# A nanobody at the surface of a VapC toxin

How can a binder cover exposed hydrophobic side chains when charges of both signs crowd around them? Burying a nonpolar group releases water, but burying a charge without a partner is costly. That was the problem posed by this largely helical site on a VapC family toxin, from a bacterial type II toxin-antitoxin system.

Target sequence: MEAILDTCTLIWLCCEPKNLSLKATETIDSVENSLSVSHVSIWEMALKQRSGKMVFPKPLRRWIFEQRAIWRFEWIPISLDHILRTTELPDHHNDPFDRLLIAQALKENIPIITPDVYIRQYPVETIW

Starting nanobody: QVQLVESGGGSVQAGGSLRLSCAASGVTGTIVKMGWFRQAPGKQREFVAAIVSSNGYAYYADSVKGRFTITRDNAKNTMYLQMDSLKPEDTAVYYCNARILLDEDNPEDYWGQGTQVTVSS

This is the structural model for those sequences.
Amino acid sequence: MEAILDTCTLIWLCCEPKNLSLKATETIDSVENSLSVSHVSIWEMALKQRSGKMVFPKPLRRWIFEQRAIWRFEWIPISLDHILRTTELPDHHNDPFDRLLIAQALKENIPIITPDVYIRQYPVETIW
Amino acid sequence: QVQLVESGGGSVQAGGSLRLSCAASGVTGTIVKMGWFRQAPGKQREFVAAIVSSNGYAYYADSVKGRFTITRDNAKNTMYLQMDSLKPEDTAVYYCNARILLDEDNPEDYWGQGTQVTVSS
């Protein structure tokens, strides 16, 4: 199956993997699964690095491509349809990054690997 | 040509220990992660343990956590799995896996031929 990592899961996988649930870890390491990371999550990480809220061991550009090689994930770019779908979501979650991620997952019909209980209120499958 | 060669398999009684080794040769890229998978008769291949090359992070399937330990010697491209407190349910063919980055965007998975581990009651 295909699954999308939310930003928190991506950060934990790359920096603090002990925080992942056992089900998330097993899903990430299944030889039969493919993982996807949205460009939204990379944008959020770049903003956190710029604001000083997050530090990576090396420049984000090099570090993120190394992580892609380790965990073998594919990119999901942001489309106009993804953006427009955010305006149609119920108001369960106010974070614009998470709203865009939910919109992408619904459009692509892909579950999200996430600990976030607010994401579970949407008609998207979640794994944790 | 990349080759992964497992060794250290065998038979042991329940509660015993074994240590598996996996040696990688012919590697022209960068090994980014190595791991162990196992397959019991009639079952699908399942994850056992892995270790990330860049930071040494090791992680385990729930069924083996606390009993198995994965380590790696980066200089020799060799990975080890110490298996303690073995149970009959651990009986399987154990496969070495290496994820190797040959160019900047395309990691590939390589597999060994497997080594048999048999744990008797």

Every structure and binding effect described here came from computation, with no measurement behind it. Residues were numbered sequentially along each chain, not by an antibody scheme.

At the outset, the binder's Val32, in CDR1, rested on the target's Ala69 and Ile70. CDR2 reached the target's Pro17, Asp29 and Trp71, while CDR3 met Arg68 and Arg72. Each new design was made from the best so far, the incumbent, and compared with it.

## The CDR2 loop

The first design changed the binder's asparagine 55 to threonine, and predicted binding was stronger. Neither side chain held a steady contact with the target, so the contacts did not explain the gain. Thr55 was carried forward.

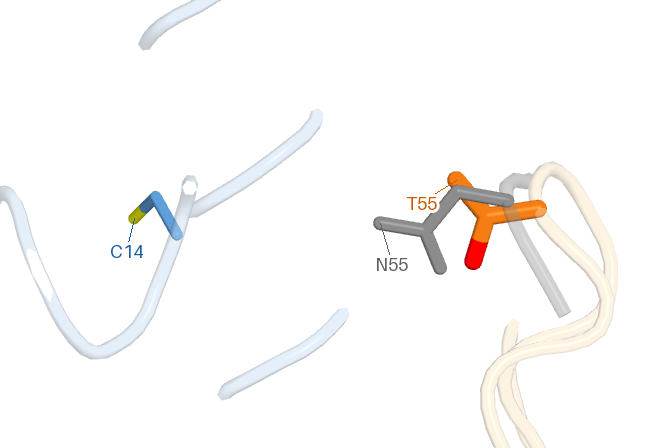
Asparagine 55 to threonine near the target's Cys14, with the old side chain gray, the new one orange and target residues blue. In every panel, a dashed line is a polar contact in that particular model; the description keeps to bonds found in a majority of the models.

Next door, serine 54 to aspartate made the modelled interaction much stronger. The serine had only grazed the target's Ile70, and the aspartate sat near the target's Glu66, an unpromising pairing of like charges. But the pose shifted. The binder's Val32 gained contact with Glu66, and its Lys33 settled against Ile70 and hydrogen-bonded to that residue's backbone, while framework contacts with the target's Asp29, Val31 and Glu32 were lost. The benefit probably lay in this new seating, and the design became the incumbent.

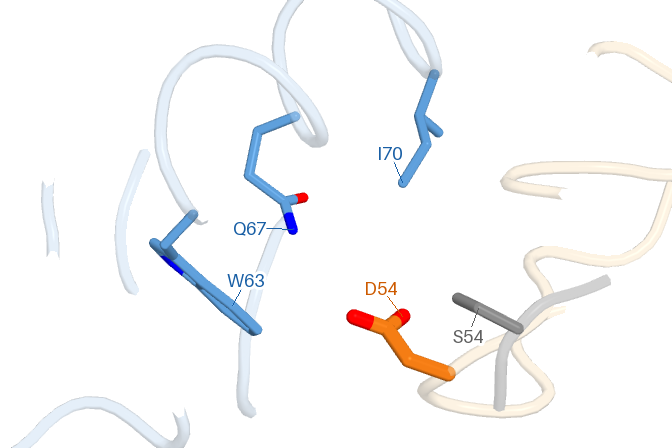
Serine 54 to aspartate, with the target's Trp63, Gln67 and Ile70.

## CDR3 and the tyrosines of CDR2

Two CDR3 mutations came together, leucine 101 to glutamine and glutamate 104 to aspartate, and the design was far less likely to bind, by the model. In the incumbent, Leu101 lay against the target's Glu66, and Glu104 stretched along Phe65 and Arg61, forming a salt bridge with the latter. Gln101 moved to the target's Ala69, and Asp104, one carbon shorter, held no steady contact. The pose shifted, and the binder's Lys33 left Ile70. Lost reach was a plausible cause, but neither mutation was isolated, and both were dropped.

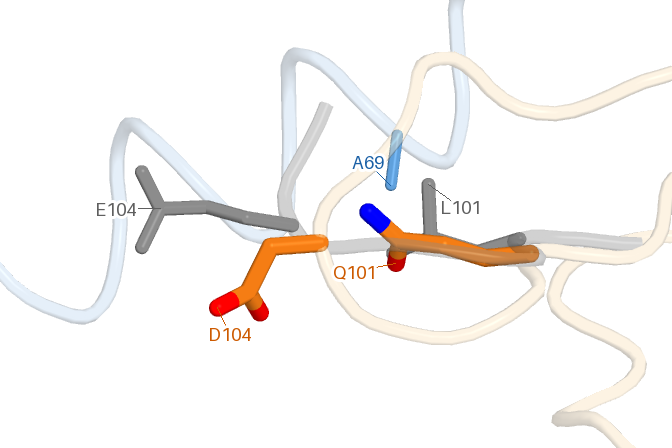
Leucine 101 to glutamine and glutamate 104 to aspartate, with the target's Ala69 and the old binder laid onto the new pose.

Tyrosine 59 to threonine, paired with aspartate 105 to glycine, was computed to be strongly unfavorable. The binder's Tyr59 had covered the target's Asp29 and Trp71, whereas threonine just brushed Asp29. Asp105 had touched the target's Phe65 and formed a salt bridge with Arg68, and glycine did neither. New contacts from the binder's Leu101 and Asn106 evidently did not compensate, though the blame could not be divided between the mutations. The incumbent stayed.

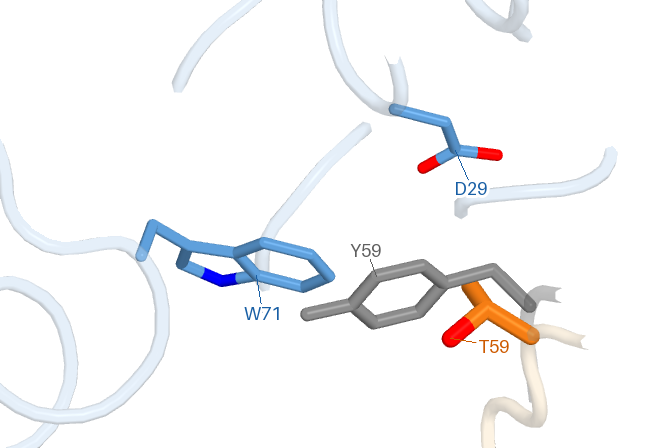
Tyrosine 59 to threonine, with the target's Asp29 and Trp71.

With aspartate 105 to leucine alone, predicted binding was much weaker. Leucine kept the contact with the target's Phe65 but could not pair with Arg68. The neighboring salt bridge from the binder's Glu104 to Arg61 also disappeared, as did Val32's contacts with Glu66 and Ala69. Since both glycine and leucine had given up the Arg68 pairing, the carboxylate seemed to be what mattered here. Asp105 remained.

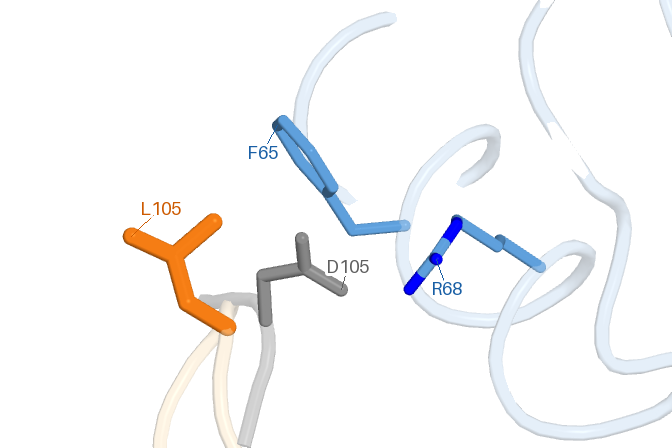
Aspartate 105 to leucine, with the target's Phe65 and Arg68.

Back in CDR2, tyrosine 57 to threonine was expected to hurt badly. The tyrosine had lain across the target's Pro17, Asp29 and Trp71 and hydrogen-bonded to Asp29. Threonine reached only Pro17. The pose shifted, pulling the binder's Val32 off Glu66 and Ala69 and breaking Lys33's hydrogen bond to Ile70. Threonine has a hydroxyl too, but presumably on too short a side chain to substitute, and it was not kept.

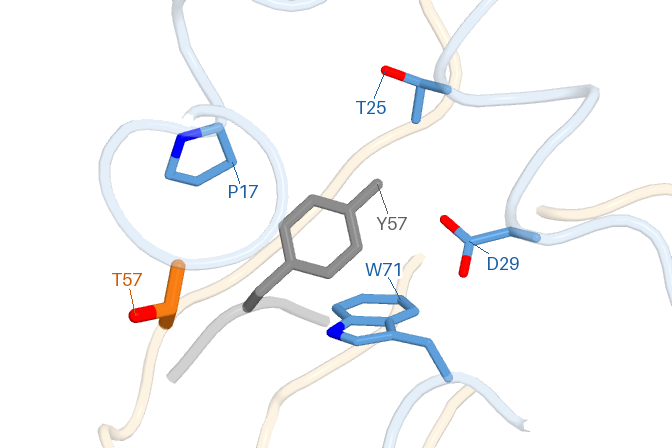
Tyrosine 57 to threonine, with the target's Pro17, Thr25, Asp29 and Trp71.

Combining tyrosine 57 to phenylalanine with leucine 101 to lysine made the modelled interaction far weaker. Phe57 retained only the target's Pro17. Lys101 might have been thought a natural partner for the target's Glu66, yet it left that residue and scarcely reached Ala69. Again the pose moved, and the same contacts from the binder's Val32 and Lys33 were lost. Either mutation could have been responsible, and the incumbent stood.

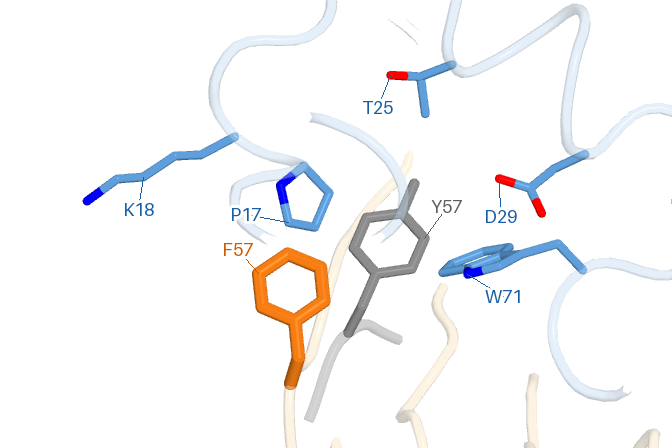
Tyrosine 57 to phenylalanine, with the target's Pro17, Lys18, Thr25, Asp29 and Trp71.

## The flanks of the site

Proline 107 to aspartate, in CDR3, was computed to be favorable. Proline had rested on the target's Ala69. Aspartate preserved that contact and added a salt bridge to Arg72, which was already paired with the binder's Asp109. Because the binder's Arg99 also lay close to Arg72, another negative charge may have eased the repulsion between the arginines. The binder's Val52 slipped off Trp71 and Tyr57 lost some contact with Asp29, but this design became the incumbent.

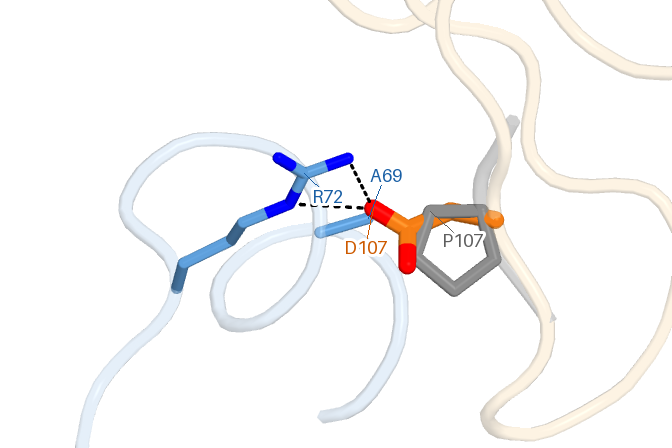
Proline 107 to aspartate, with the target's Ala69 and Arg72.

The design with serine 53 to methionine and aspartate 54 to tyrosine was more likely to bind, by the model. Position 53 made no steady target contact before or after. At position 54, the like-charge encounter with the target's Glu66 gave way to a ring nestled against Pro57, Lys58 and Trp63 of the target. The binder's Thr30 gained a hydrogen bond to Arg62, and its Tyr57 again lay against Asp29. The ring was the visible change, but this pair could not establish which mutation helped. Both were carried forward.

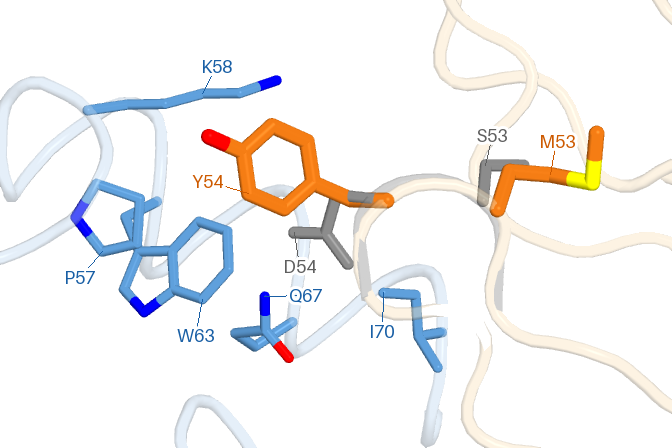
Serine 53 to methionine and aspartate 54 to tyrosine, with the target's Pro57, Lys58, Trp63, Gln67 and Ile70.

Changing the binder's tyrosine 57 to proline left predicted binding much weaker. All steady contact from this position to the target's Pro17, Asp29 and Trp71 vanished, and the binder's Lys33 let go of Ile70. Proline offers neither an aromatic face nor a hydrogen-bond donor, and its constrained backbone may also have disturbed the loop. The tyrosine stayed.

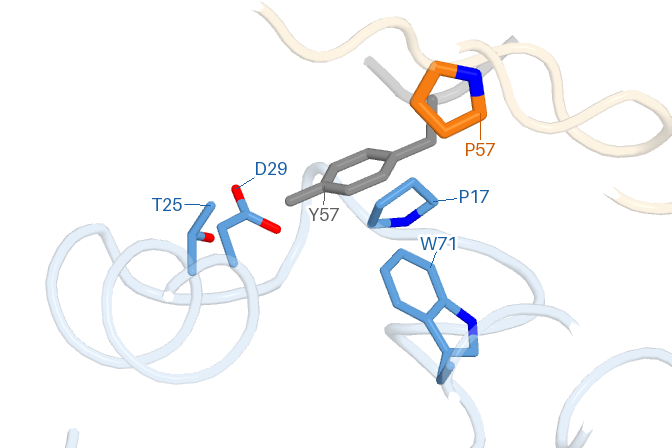
Tyrosine 57 to proline, with the target's Pro17, Thr25, Asp29 and Trp71.

## The central helix and its neighbors

In CDR1, valine 32 to phenylalanine was computed to be highly unfavorable. Valine had fitted against the target's Glu66, Ala69 and Ile70. With phenylalanine, the model could not place the binder reliably, so there were no new contacts to interpret. The ring may simply have been too large for this spot, and valine was retained.

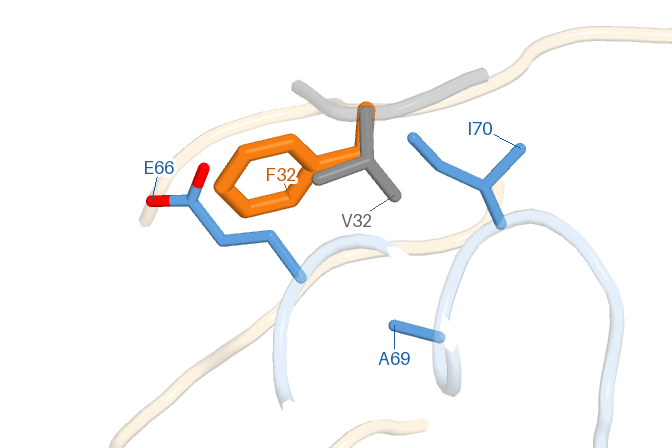
Valine 32 to phenylalanine, with the target's Glu66, Ala69 and Ile70.

Reversing a charge in CDR3, arginine 99 to aspartate, made the modelled interaction much weaker. Arg99 had lain against the target's Arg72 despite their like charges, while hydrogen-bonding to the backbone of Ala69 and Ile70. Asp99 formed a salt bridge with Arg72 but gave up those hydrogen bonds, and the binder's Asp107 switched from Arg72 to Arg68. Holding the backbone at the end of this helix was apparently worth more than removing the repulsion, so the incumbent was unchanged.

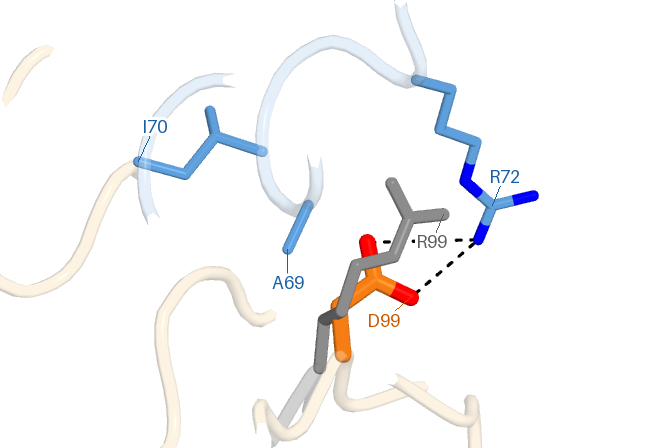
Arginine 99 to aspartate, with the target's Ala69, Ile70 and Arg72.

Tyrosine 54 to serine left predicted binding about the same. This was despite losing the ring's contacts with the target's Pro57, Lys58 and Trp63. Those contacts therefore seemed dispensable, which raised the possibility that Met53 had contributed to the earlier gain, although it was never tested alone. The incumbent kept Tyr54.

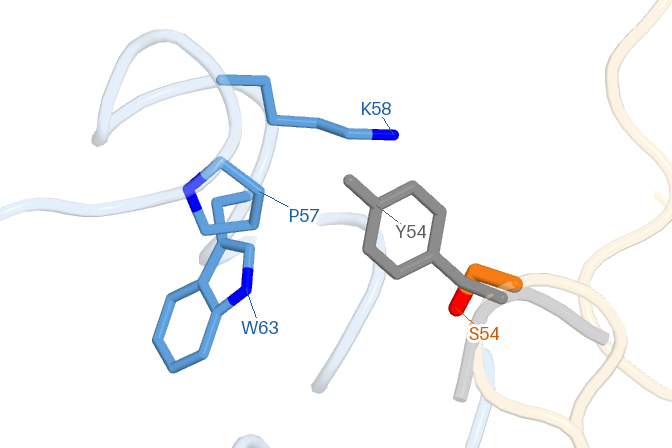
Tyrosine 54 to serine, with the target's Pro57, Lys58 and Trp63.

Threonine 30 to tyrosine, in CDR1, was expected neither to help nor to hurt appreciably. The threonine's hydrogen bond to the target's Arg62 was exchanged for one to Lys58, plus contact with Glu66. It looked like an even trade, and Thr30 remained.

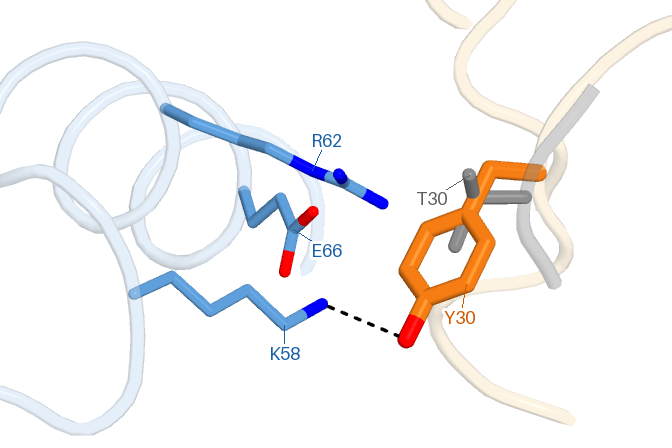
Threonine 30 to tyrosine, with the target's Lys58, Arg62 and Glu66.

With tyrosine 57 to phenylalanine on its own, predicted binding was weaker. The ring still touched the target's Pro17 and Trp71, but both the hydrogen bond and the contact with Asp29 were gone. The loss was smaller than with threonine or proline, suggesting that ring and hydroxyl each contributed. The incumbent held.

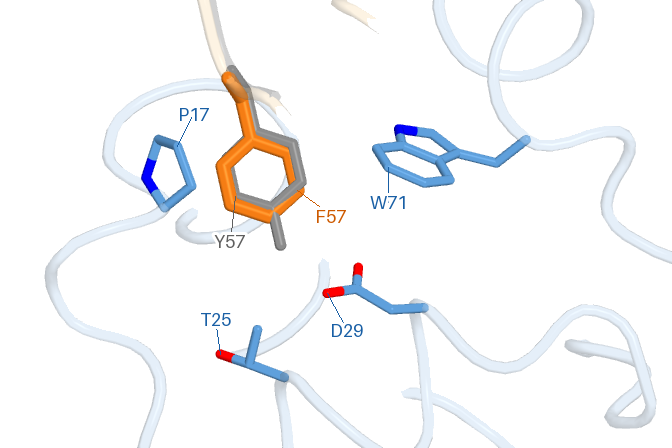
Tyrosine 57 to phenylalanine, with the target's Pro17, Thr25, Asp29 and Trp71.

## What the target wanted

The best design differed from the start by Met53, Tyr54, Thr55 and Asp107. Its predicted binding was far stronger, and its interface was modelled with confidence.

Final nanobody: QVQLVESGGGSVQAGGSLRLSCAASGVTGTIVKMGWFRQAPGKQREFVAAIVMYTGYAYYADSVKGRFTITRDNAKNTMYLQMDSLKPEDTAVYYCNARILLDEDNDEDYWGQGTQVTVSS

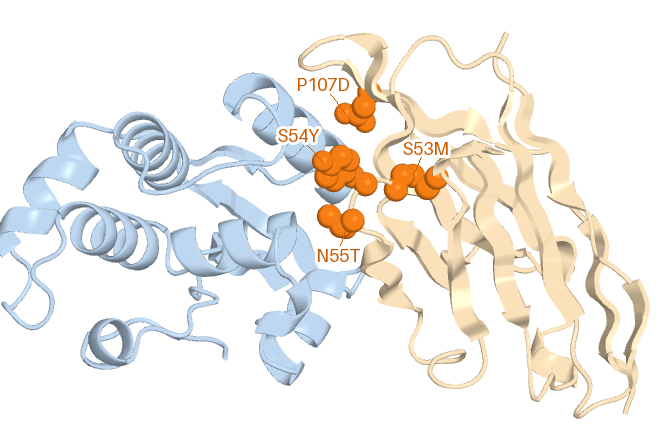
The whole final complex, with the target pale blue, the binder pale orange and the side chains that differ from the start as orange spheres.

The predictions favored a binder that held the target's Ala69 and Ile70 closely, with compact Val32 against their side chains and Lys33 and Arg99 hydrogen-bonding to the backbone. On one flank, they favored tyrosine at binder position 57, its ring on the target's Pro17 and Trp71 and its hydroxyl toward Asp29. On the other, they favored acidic CDR3 side chains facing the target's arginines, notably Asp105 at Arg68 and Asp107 at Arg72. The binder's Tyr59, Leu101 and Glu104 also seemed worth keeping, though they were changed only in pairs, and Asp109 paired with Arg72 but went untested.

Binder positions 30 and 54 tolerated both small polar and aromatic side chains in the final background. The changes to avoid, by the model, were a bulky ring at 32, a substitute for tyrosine at 57, loss of the acid at 105, and trading Arg99's backbone hydrogen bonds for a salt bridge.